Interviewer: The target is a YlbF family regulator from Caldilineaceae, possibly just one domain: MTTGRQNDSRRALQLVMRHCAALQRWQLSRLYREDAHFREICRHYAICVDMQNKYARDSHTLEARRFQAQYEDLMKSLMAEVLAMVVSTETGGNSDGAQGHSRHG

The binder starts as this nanobody: QVQLQESGGGLVQAGGSLRLSCATSTHIRWLFPMAWFRQAPGKEREFVAVLISSTGRTDYANSVKNRFTISRDNAKNTVYLQMNSLKPEDTAVYYCAAGHDLSRPTDPSNYDNWGQGTQVTVSS

A model of the two together, with the target as the first chain:
Amino acid sequence: MTTGRQNDSRRALQLVMRHCAALQRWQLSRLYREDAHFREICRHYAICVDMQNKYARDSHTLEARRFQAQYEDLMKSLMAEVLAMVVSTETGGNSDGAQGHSRHG
Amino acid sequence: QVQLQESGGGLVQAGGSLRLSCATSTHIRWLFPMAWFRQAPGKEREFVAVLISSTGRTDYANSVKNRFTISRDNAKNTVYLQMNSLKPEDTAVYYCAAGHDLSRPTDPSNYDNWGQGTQVTVSS
Repeated sequence: MTTGRQNDSRRALQLVMRHCAALQRWQLSRLYREDAHFREICRHYAICVDMQNKYARDSHTLEARRFQAQYEDLMKSLMAEVLAMVVSTETGGNSDGAQGHSRHG
Repeated sequence: QVQLQESGGGLVQAGGSLRLSCATSTHIRWLFPMAWFRQAPGKEREFVAVLISSTGRTDYANSVKNRFTISRDNAKNTVYLQMNSLKPEDTAVYYCAAGHDLSRPTDPSNYDNWGQGTQVTVSS
């Protein structure tokens, strides 16, 4: 029997939320409910955490350190996308904090 | 759930060329490794080529080196396999796959998402 996924959906969101400001947690929870693309980002982020931990156990080899660095770079890219989606939601939502982006669009 | 859809297969004479495409439902830079495998009738699925999108690194099965090229178009979320100097031995169903474990890029069991395949037939 396999888990089918190593990343529990609640765990994946929680891992992402650890790297975001507390004020963004409500927005992240809403995105997780409503946006399938965001759920995939969280799933990939959790996979990267698991892979980085896997290679940390064998960090004495150059190959393992290289894999760790690659997952770390991907984690940074995924988090940048998360933050971009949060900013989009803030400007589109007409909240008091959205004025900084005045996009007409 | 990443969806992968292959296209571009067909019938071609030996020595000819084909370009296979694999469209993905998400940004390809988040899919790593991305690979092509192939399966001839009665044989096991075998590794053809792999692309690690975050670094751009590629690797190939020895049987296809210098004839096949894997590439990507990030704007179209598409991975390609350019196949030149085709041989009858290249006849197979070609599959696009995406996985998450960088340490075993040639092992089909490390891939979580697969397309349905596209047939390539190379006539003598």

How does it sit?

Designer: Against the target's helices. Its CDR1 places Trp30 on target His37, Ile41, Leu78 and Glu81, and Phe32 on Tyr71 and Leu74. Thr55 in CDR2 meets target Gln70, while CDR3 residues 100 to 103 reach from target His44 to Tyr71. Numbering is sequential along each chain. All structures and effects here are computed by comparing predicted interfaces, not measured.

Interviewer: With that design as the reference, the first step changes the binder's arginine 29 to glutamine, leucine 102 to alanine and serine 103 to arginine.

Designer: Arg29 grazes target Leu74 and Ser77. Leu102 rests on target Phe67, Gln70 and Tyr71, and Ser103 hydrogen-bonds to Tyr55. The variant is predicted to bind more weakly, with no reliable placement. Losing leucine's greasy surface may contribute.

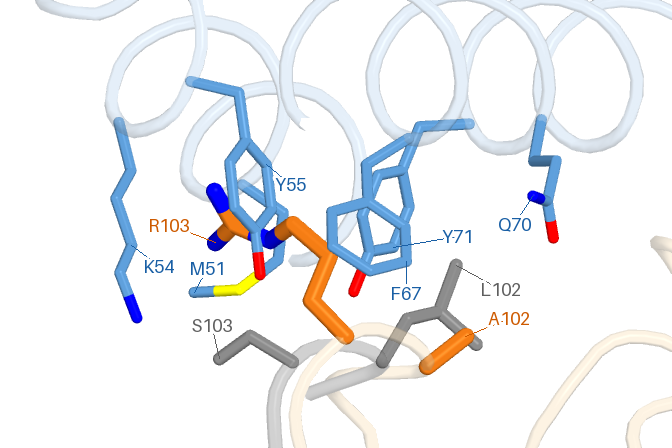
Leucine 102 to alanine and serine 103 to arginine, overlaid on the earlier pose, with old side chains gray, new ones orange and target residues, including Tyr55 and Phe67, blue. These views use one predicted model apiece and draw its polar contacts as dashes; the text follows the consensus of the predictions, so the two can differ.

Interviewer: What about leucine 102 to valine with serine 103 to tyrosine?

Designer: Both old residues lean on target Phe67. The pair is predicted to be neutral, so the reference stays. Valine keeps Phe67 and a backbone hydrogen bond to target Tyr71, while tyrosine only brushes target Tyr55. Binder Trp30 gains contact with target His44, perhaps compensating.

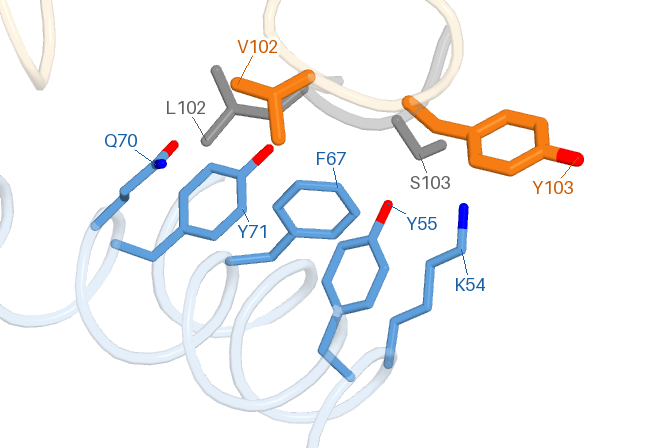
Leucine 102 to valine and serine 103 to tyrosine, beside target Tyr55, Phe67 and Tyr71.

Interviewer: And leucine 102 to valine with aspartate 101 to histidine?

Designer: Next to Leu102, Asp101 touches target Met51, forms a salt bridge with Lys54 and hydrogen-bonds to Tyr55. This combination is predicted to be deleterious, and its pose is uncertain. Valine was tolerated in the previous pair, so suspicion falls on losing the negative charge.

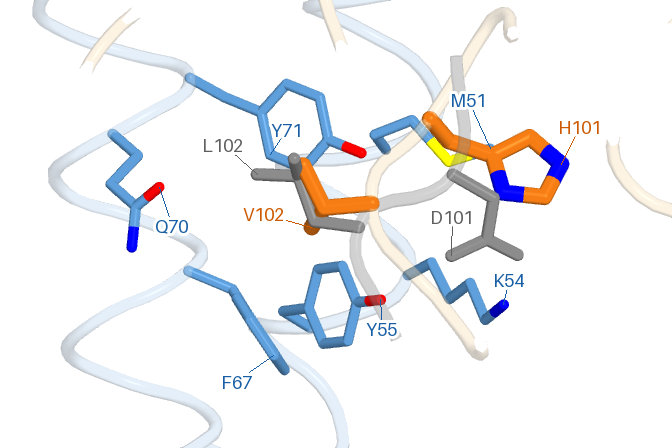
Aspartate 101 to histidine and leucine 102 to valine, overlaid on the earlier pose near target Lys54 and Tyr71.

Interviewer: Serine 54 to threonine and serine 103 to glycine?

Designer: Ser54 skims target Gln70, and Ser103 lies against target Tyr55 and Phe67. This design is predicted to bind far more tightly and becomes the reference. Thr54 packs against Gln70 and hydrogen-bonds to it, and Gly103 keeps the backbone bond to Tyr55. Binder Val2 and Trp30 gain hydrogen bonds to target Glu40 and Ser77, though binder His100 lets go of His44. Threonine's extra methyl and glycine's flexibility may both help the loops settle.

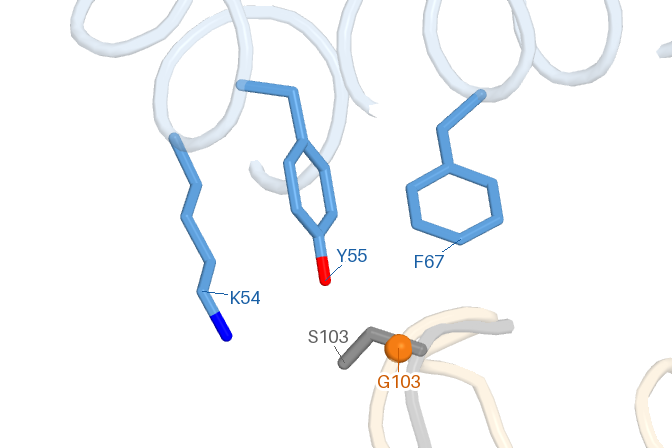
Serine 103 to glycine, with target Lys54, Tyr55 and Phe67.

Interviewer: From there, leucine 102 to glutamate and glycine 103 to histidine?

Designer: Leu102 covers target Phe67 and Tyr71, and Gly103 holds Tyr55 through its backbone. Binding is predicted to be far weaker, and no convincing complex emerges. Burying a charge against aromatic rings is probably costly, although histidine may share the blame.

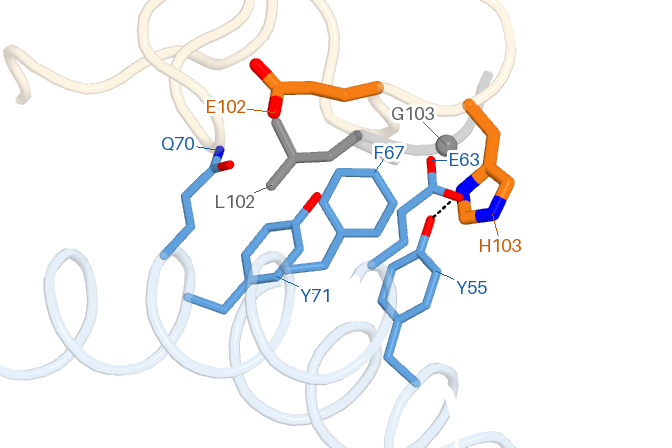
Leucine 102 to glutamate and glycine 103 to histidine, near target Tyr55, Phe67 and Tyr71.

Interviewer: How do phenylalanine 32 to tyrosine and arginine 57 to tyrosine fare?

Designer: Phe32 now sits on target Cys48, Tyr71 and Leu74, while Arg57 has no stable contact. The changes are predicted to be deleterious. Tyr32 only grazes Leu74, Tyr57 finds no partner, and the binder loses hydrogen bonds to target Ser77 and Gln70. The added hydroxyl at 32 may fit this nonpolar patch poorly.

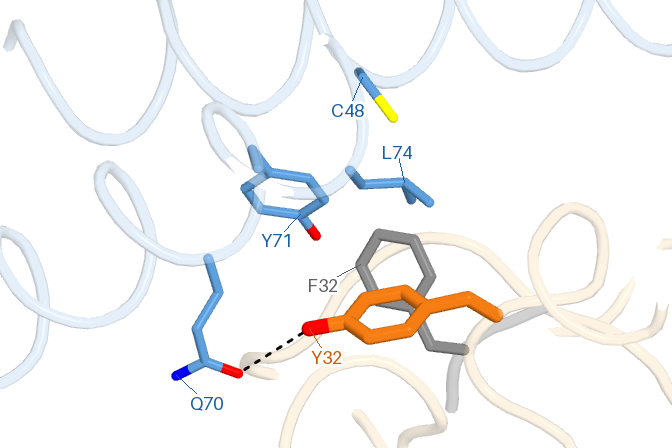
Phenylalanine 32 to tyrosine, by target Cys48, Tyr71 and Leu74.

Interviewer: Tryptophan 30 to valine, leucine 31 to isoleucine and leucine 102 to arginine?

Designer: Trp30 spreads across target His37, Ile41, Leu74, Leu78 and Glu81. Leu31 brushes target His44, and Leu102 occupies the Phe67 and Tyr71 patch. The variant is predicted to bind far more weakly, without a dependable pose. Valine cannot cover tryptophan's area and arginine brings charge to an aromatic surface, so either could be responsible.

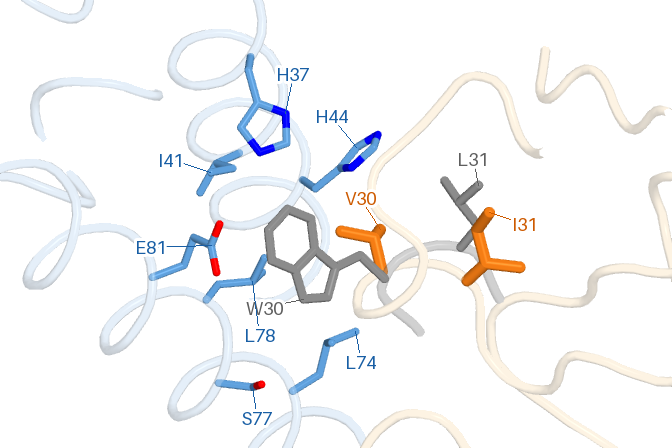
Tryptophan 30 to valine and leucine 31 to isoleucine, with target His37, Ile41, His44 and Leu78.

Interviewer: Take aspartate 101 to threonine, glycine 103 to phenylalanine and arginine 104 to serine.

Designer: Asp101 pairs with target Lys54, Gly103 bonds to target Tyr55, and Arg104 puts a like charge near that lysine. Together they are predicted to be strongly deleterious, leaving the placement unresolved. Any relief from repulsion seems outweighed by losing the salt bridge, the glycine or both.

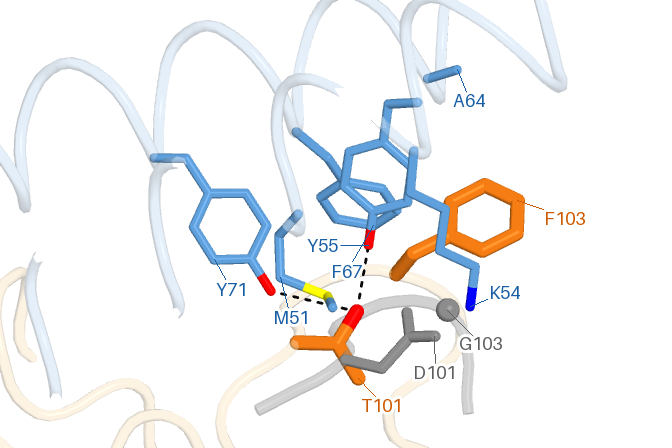
Aspartate 101 to threonine and glycine 103 to phenylalanine, near target Lys54, Tyr55 and Phe67.

Interviewer: Arginine 29 to histidine, threonine 54 to histidine and aspartate 101 to valine?

Designer: These hydrogen-bond to target Ser77, Gln70 and Tyr55 respectively, and Asp101 also has its salt bridge. Far weaker binding is predicted, with no trustworthy pose. Valine can make neither of aspartate's polar interactions, but the histidines may disturb their sites too.

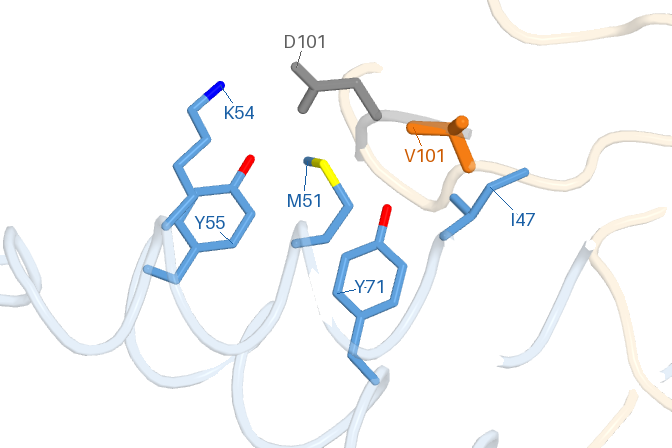
Aspartate 101 to valine, beside target Met51, Lys54 and Tyr55.

Interviewer: What of phenylalanine 32 to glutamate, arginine 104 to tyrosine and aspartate 112 to asparagine?

Designer: Phe32 covers the target's Leu74 patch, Arg104 is near target Lys54, and Asp112 forms a salt bridge with target Arg43. The set is predicted to be strongly deleterious, and the binder finds no clear position. Plausibly, it puts charge on a greasy surface while removing a useful charge elsewhere.

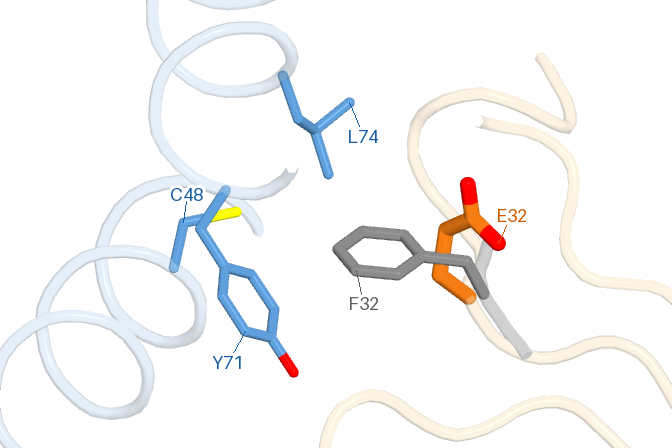
Phenylalanine 32 to glutamate, overlaid on the earlier pose by target Cys48, Tyr71 and Leu74.

Interviewer: Phenylalanine 32 to proline, arginine 57 to lysine and histidine 100 to tyrosine?

Designer: Phe32 is on that same patch and Arg57 is free. His100 rests on target Ile47 and Met51, with a backbone bond to Tyr71. The result is predicted to bind more tightly and takes over as the reference. Tyr100 keeps Ile47 and the backbone bond, packs against target His44 and hydrogen-bonds to Arg43. Pro32 touches only Leu74, and Lys57 stays free. Tyrosine's reach may help, as may a stiffer CDR1.

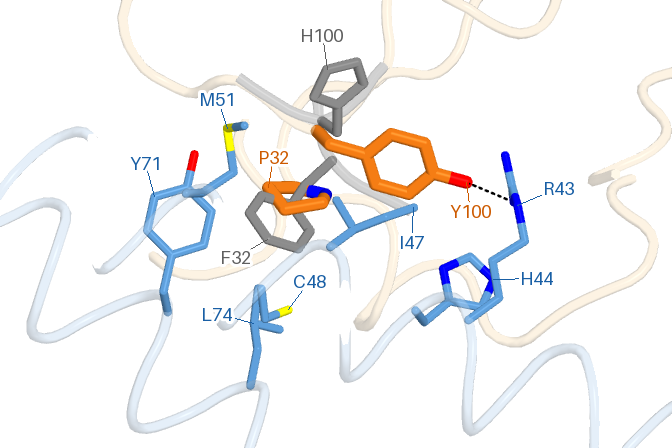
Histidine 100 to tyrosine and phenylalanine 32 to proline, with target Arg43, His44, Ile47 and Leu74.

Interviewer: Then proline 32 to isoleucine, tyrosine 100 to phenylalanine and leucine 102 to methionine?

Designer: Pro32 touches target Leu74, Tyr100 bonds to Arg43, and Leu102 lies on Phe67, Gln70 and Tyr71. This variant is predicted to bind more weakly. Methionine keeps leucine's partners and isoleucine adds Tyr71, but phenylalanine has no hydroxyl for Arg43. Binder Thr54 also leaves Leu74, and binder Arg104 approaches target Lys54. The missing hydroxyl is one likely cost.

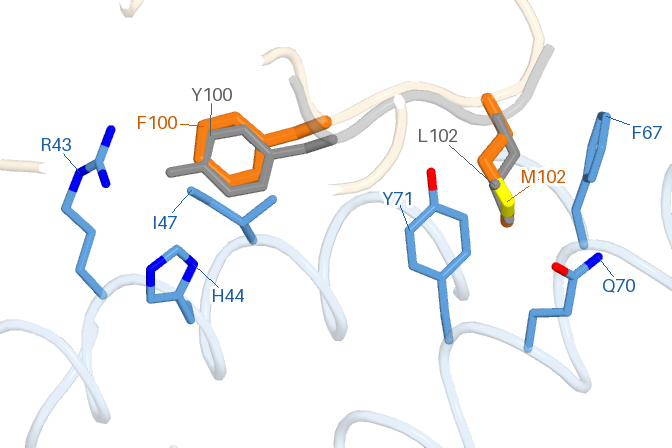
Tyrosine 100 to phenylalanine and leucine 102 to methionine, near target Arg43, Phe67 and Tyr71.

Interviewer: Isoleucine 28 to threonine, methionine 34 to leucine and serine 53 to threonine?

Designer: None of the three has a lasting target contact. They are predicted to be strongly deleterious. The binder shifts: its Thr28 meets target Glu81 and its His27 meets His37, while its Pro32 loses Leu74 and its Thr54 loses Gln70. These positions may govern how the loops are presented.

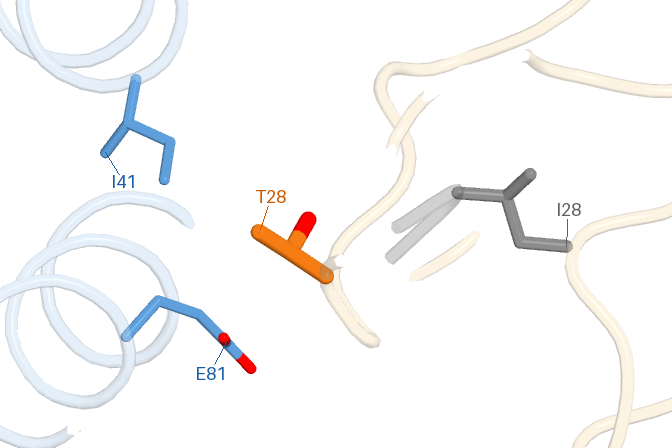
Isoleucine 28 to threonine, with the old binder overlaid on the new pose near target Ile41 and Glu81.

Interviewer: And proline 33 to leucine, again with methionine 34 to leucine and serine 53 to threonine?

Designer: Pro33 also lacks a steady target contact. This combination is predicted to be beneficial and becomes the reference. The new side chains still have no target partners, but binder Thr26 and Tyr100 gain hydrogen bonds to target His44, replacing Tyr100's packing there. The effect looks indirect, perhaps through loop shape. Either Thr28 hurt the previous variant, or Leu33 helps this one, or both.

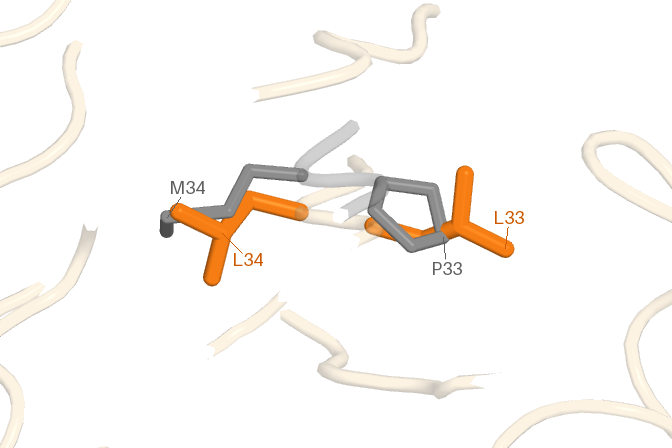
Proline 33 to leucine and methionine 34 to leucine, with no target residue near enough to draw.

Interviewer: Leucine 102 to valine with asparagine 113 to threonine?

Designer: Leu102 still spans target Phe67, Gln70 and Tyr71, and Asn113 has no regular partner. The pair is predicted to bind more weakly. Valine misses Gln70, Thr113 adds no contact, and binder Thr26 loses target His44. Valine's shorter reach may matter, though it was tolerated alongside Tyr103.

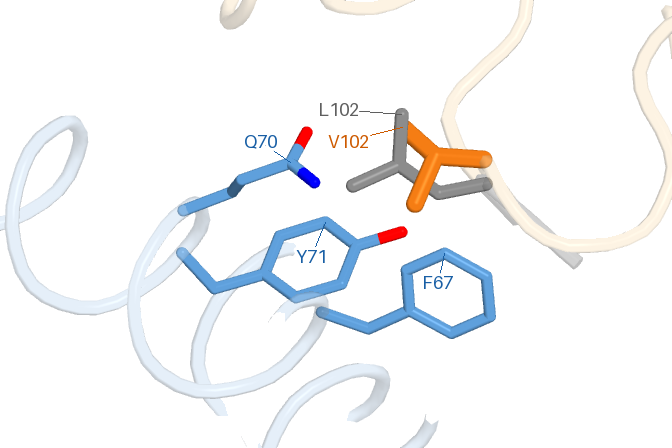
Leucine 102 to valine, against target Phe67, Gln70 and Tyr71.

Interviewer: Tyrosine 100 to threonine and glycine 103 to arginine?

Designer: Tyr100 bonds to target His44 and rests on Ile47, and Gly103 bonds to target Tyr55. The changes are predicted to be deleterious. Arg103 packs against Tyr55 and Phe67 and gains a salt bridge with target Asp58. Thr100 keeps Ile47, but both hydrogen bonds to His44 go, as does binder Asp101's packing against Tyr55. The new salt bridge apparently cannot make up for that.

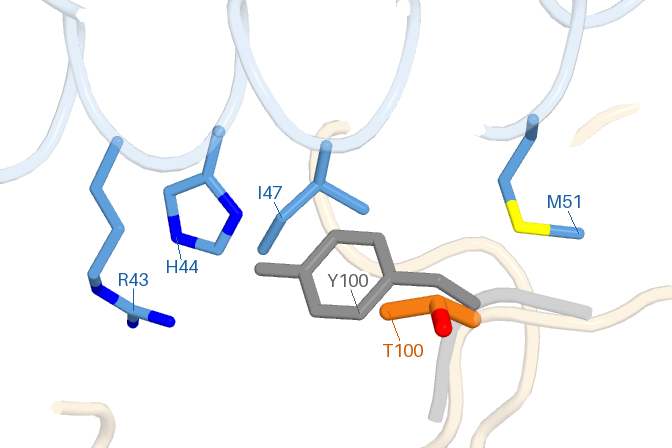
Tyrosine 100 to threonine, near target Arg43, His44 and Ile47.

Interviewer: Leucine 31 to proline and tyrosine 100 to glutamate?

Designer: Leu31 grazes target His44, and Tyr100 hydrogen-bonds to it. Weaker binding is predicted. Pro31 makes no steady contact, and Glu100 keeps Ile47 and the backbone bond to Tyr71. Neither it nor binder Thr26 holds His44, which suggests glutamate is a poor substitute for the ring and hydroxyl, though proline may also distort CDR1.

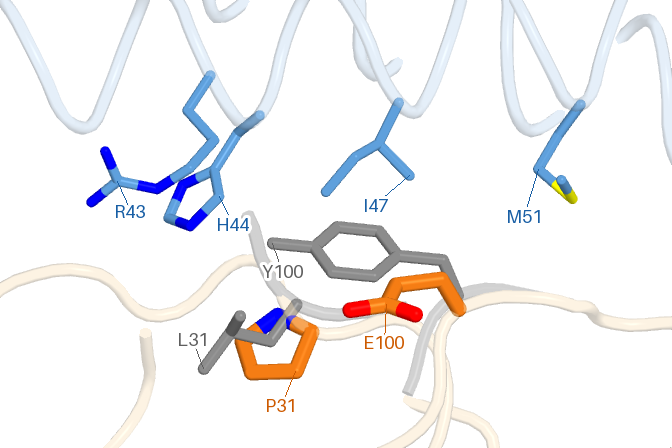
Tyrosine 100 to glutamate and leucine 31 to proline, with target Arg43, His44 and Ile47.

Interviewer: Which design comes out best overall?

Designer: The one carrying Pro32, Leu33, Leu34, Thr53, Thr54, Lys57, Tyr100 and Gly103. It is predicted to bind far more tightly than the start, with moderate confidence in the interface.

Its sequence is: QVQLQESGGGLVQAGGSLRLSCATSTHIRWLPLLAWFRQAPGKEREFVAVLITTTGKTDYANSVKNRFTISRDNAKNTVYLQMNSLKPEDTAVYYCAAGYDLGRPTDPSNYDNWGQGTQVTVSS

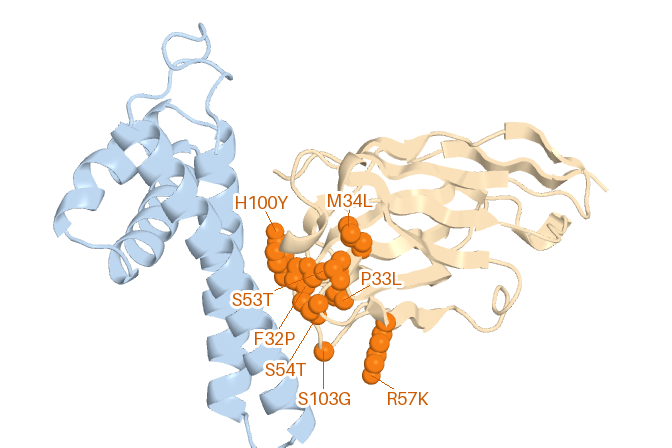
The whole final complex, with the target pale blue, the binder pale orange and side chains that differ from the start as orange spheres.

Interviewer: So what does this target want from a binder?

Designer: Every step bundles changes, so individual preferences are inferences. The predictions favor a broad aromatic at binder position 30, over target His37, Ile41 and Leu78, and leucine at 102, on Phe67 and Tyr71. They favor aspartate at 101 for target Lys54 and Tyr55, and tyrosine at 100, resting on Ile47 with its hydroxyl available to His44 or Arg43. Threonine at 54 suits target Gln70, and compact, nonpolar proline at 32 suits Leu74. Glycine appears sufficient at 103, where the backbone holds Tyr55.

They argue against charge at 32 or 102, shrinking Trp30, and giving up Asp101's charge or Tyr100's hydroxyl. Even changes to loop residues that don't touch the target need care, since they can move the contacts that carry the interface.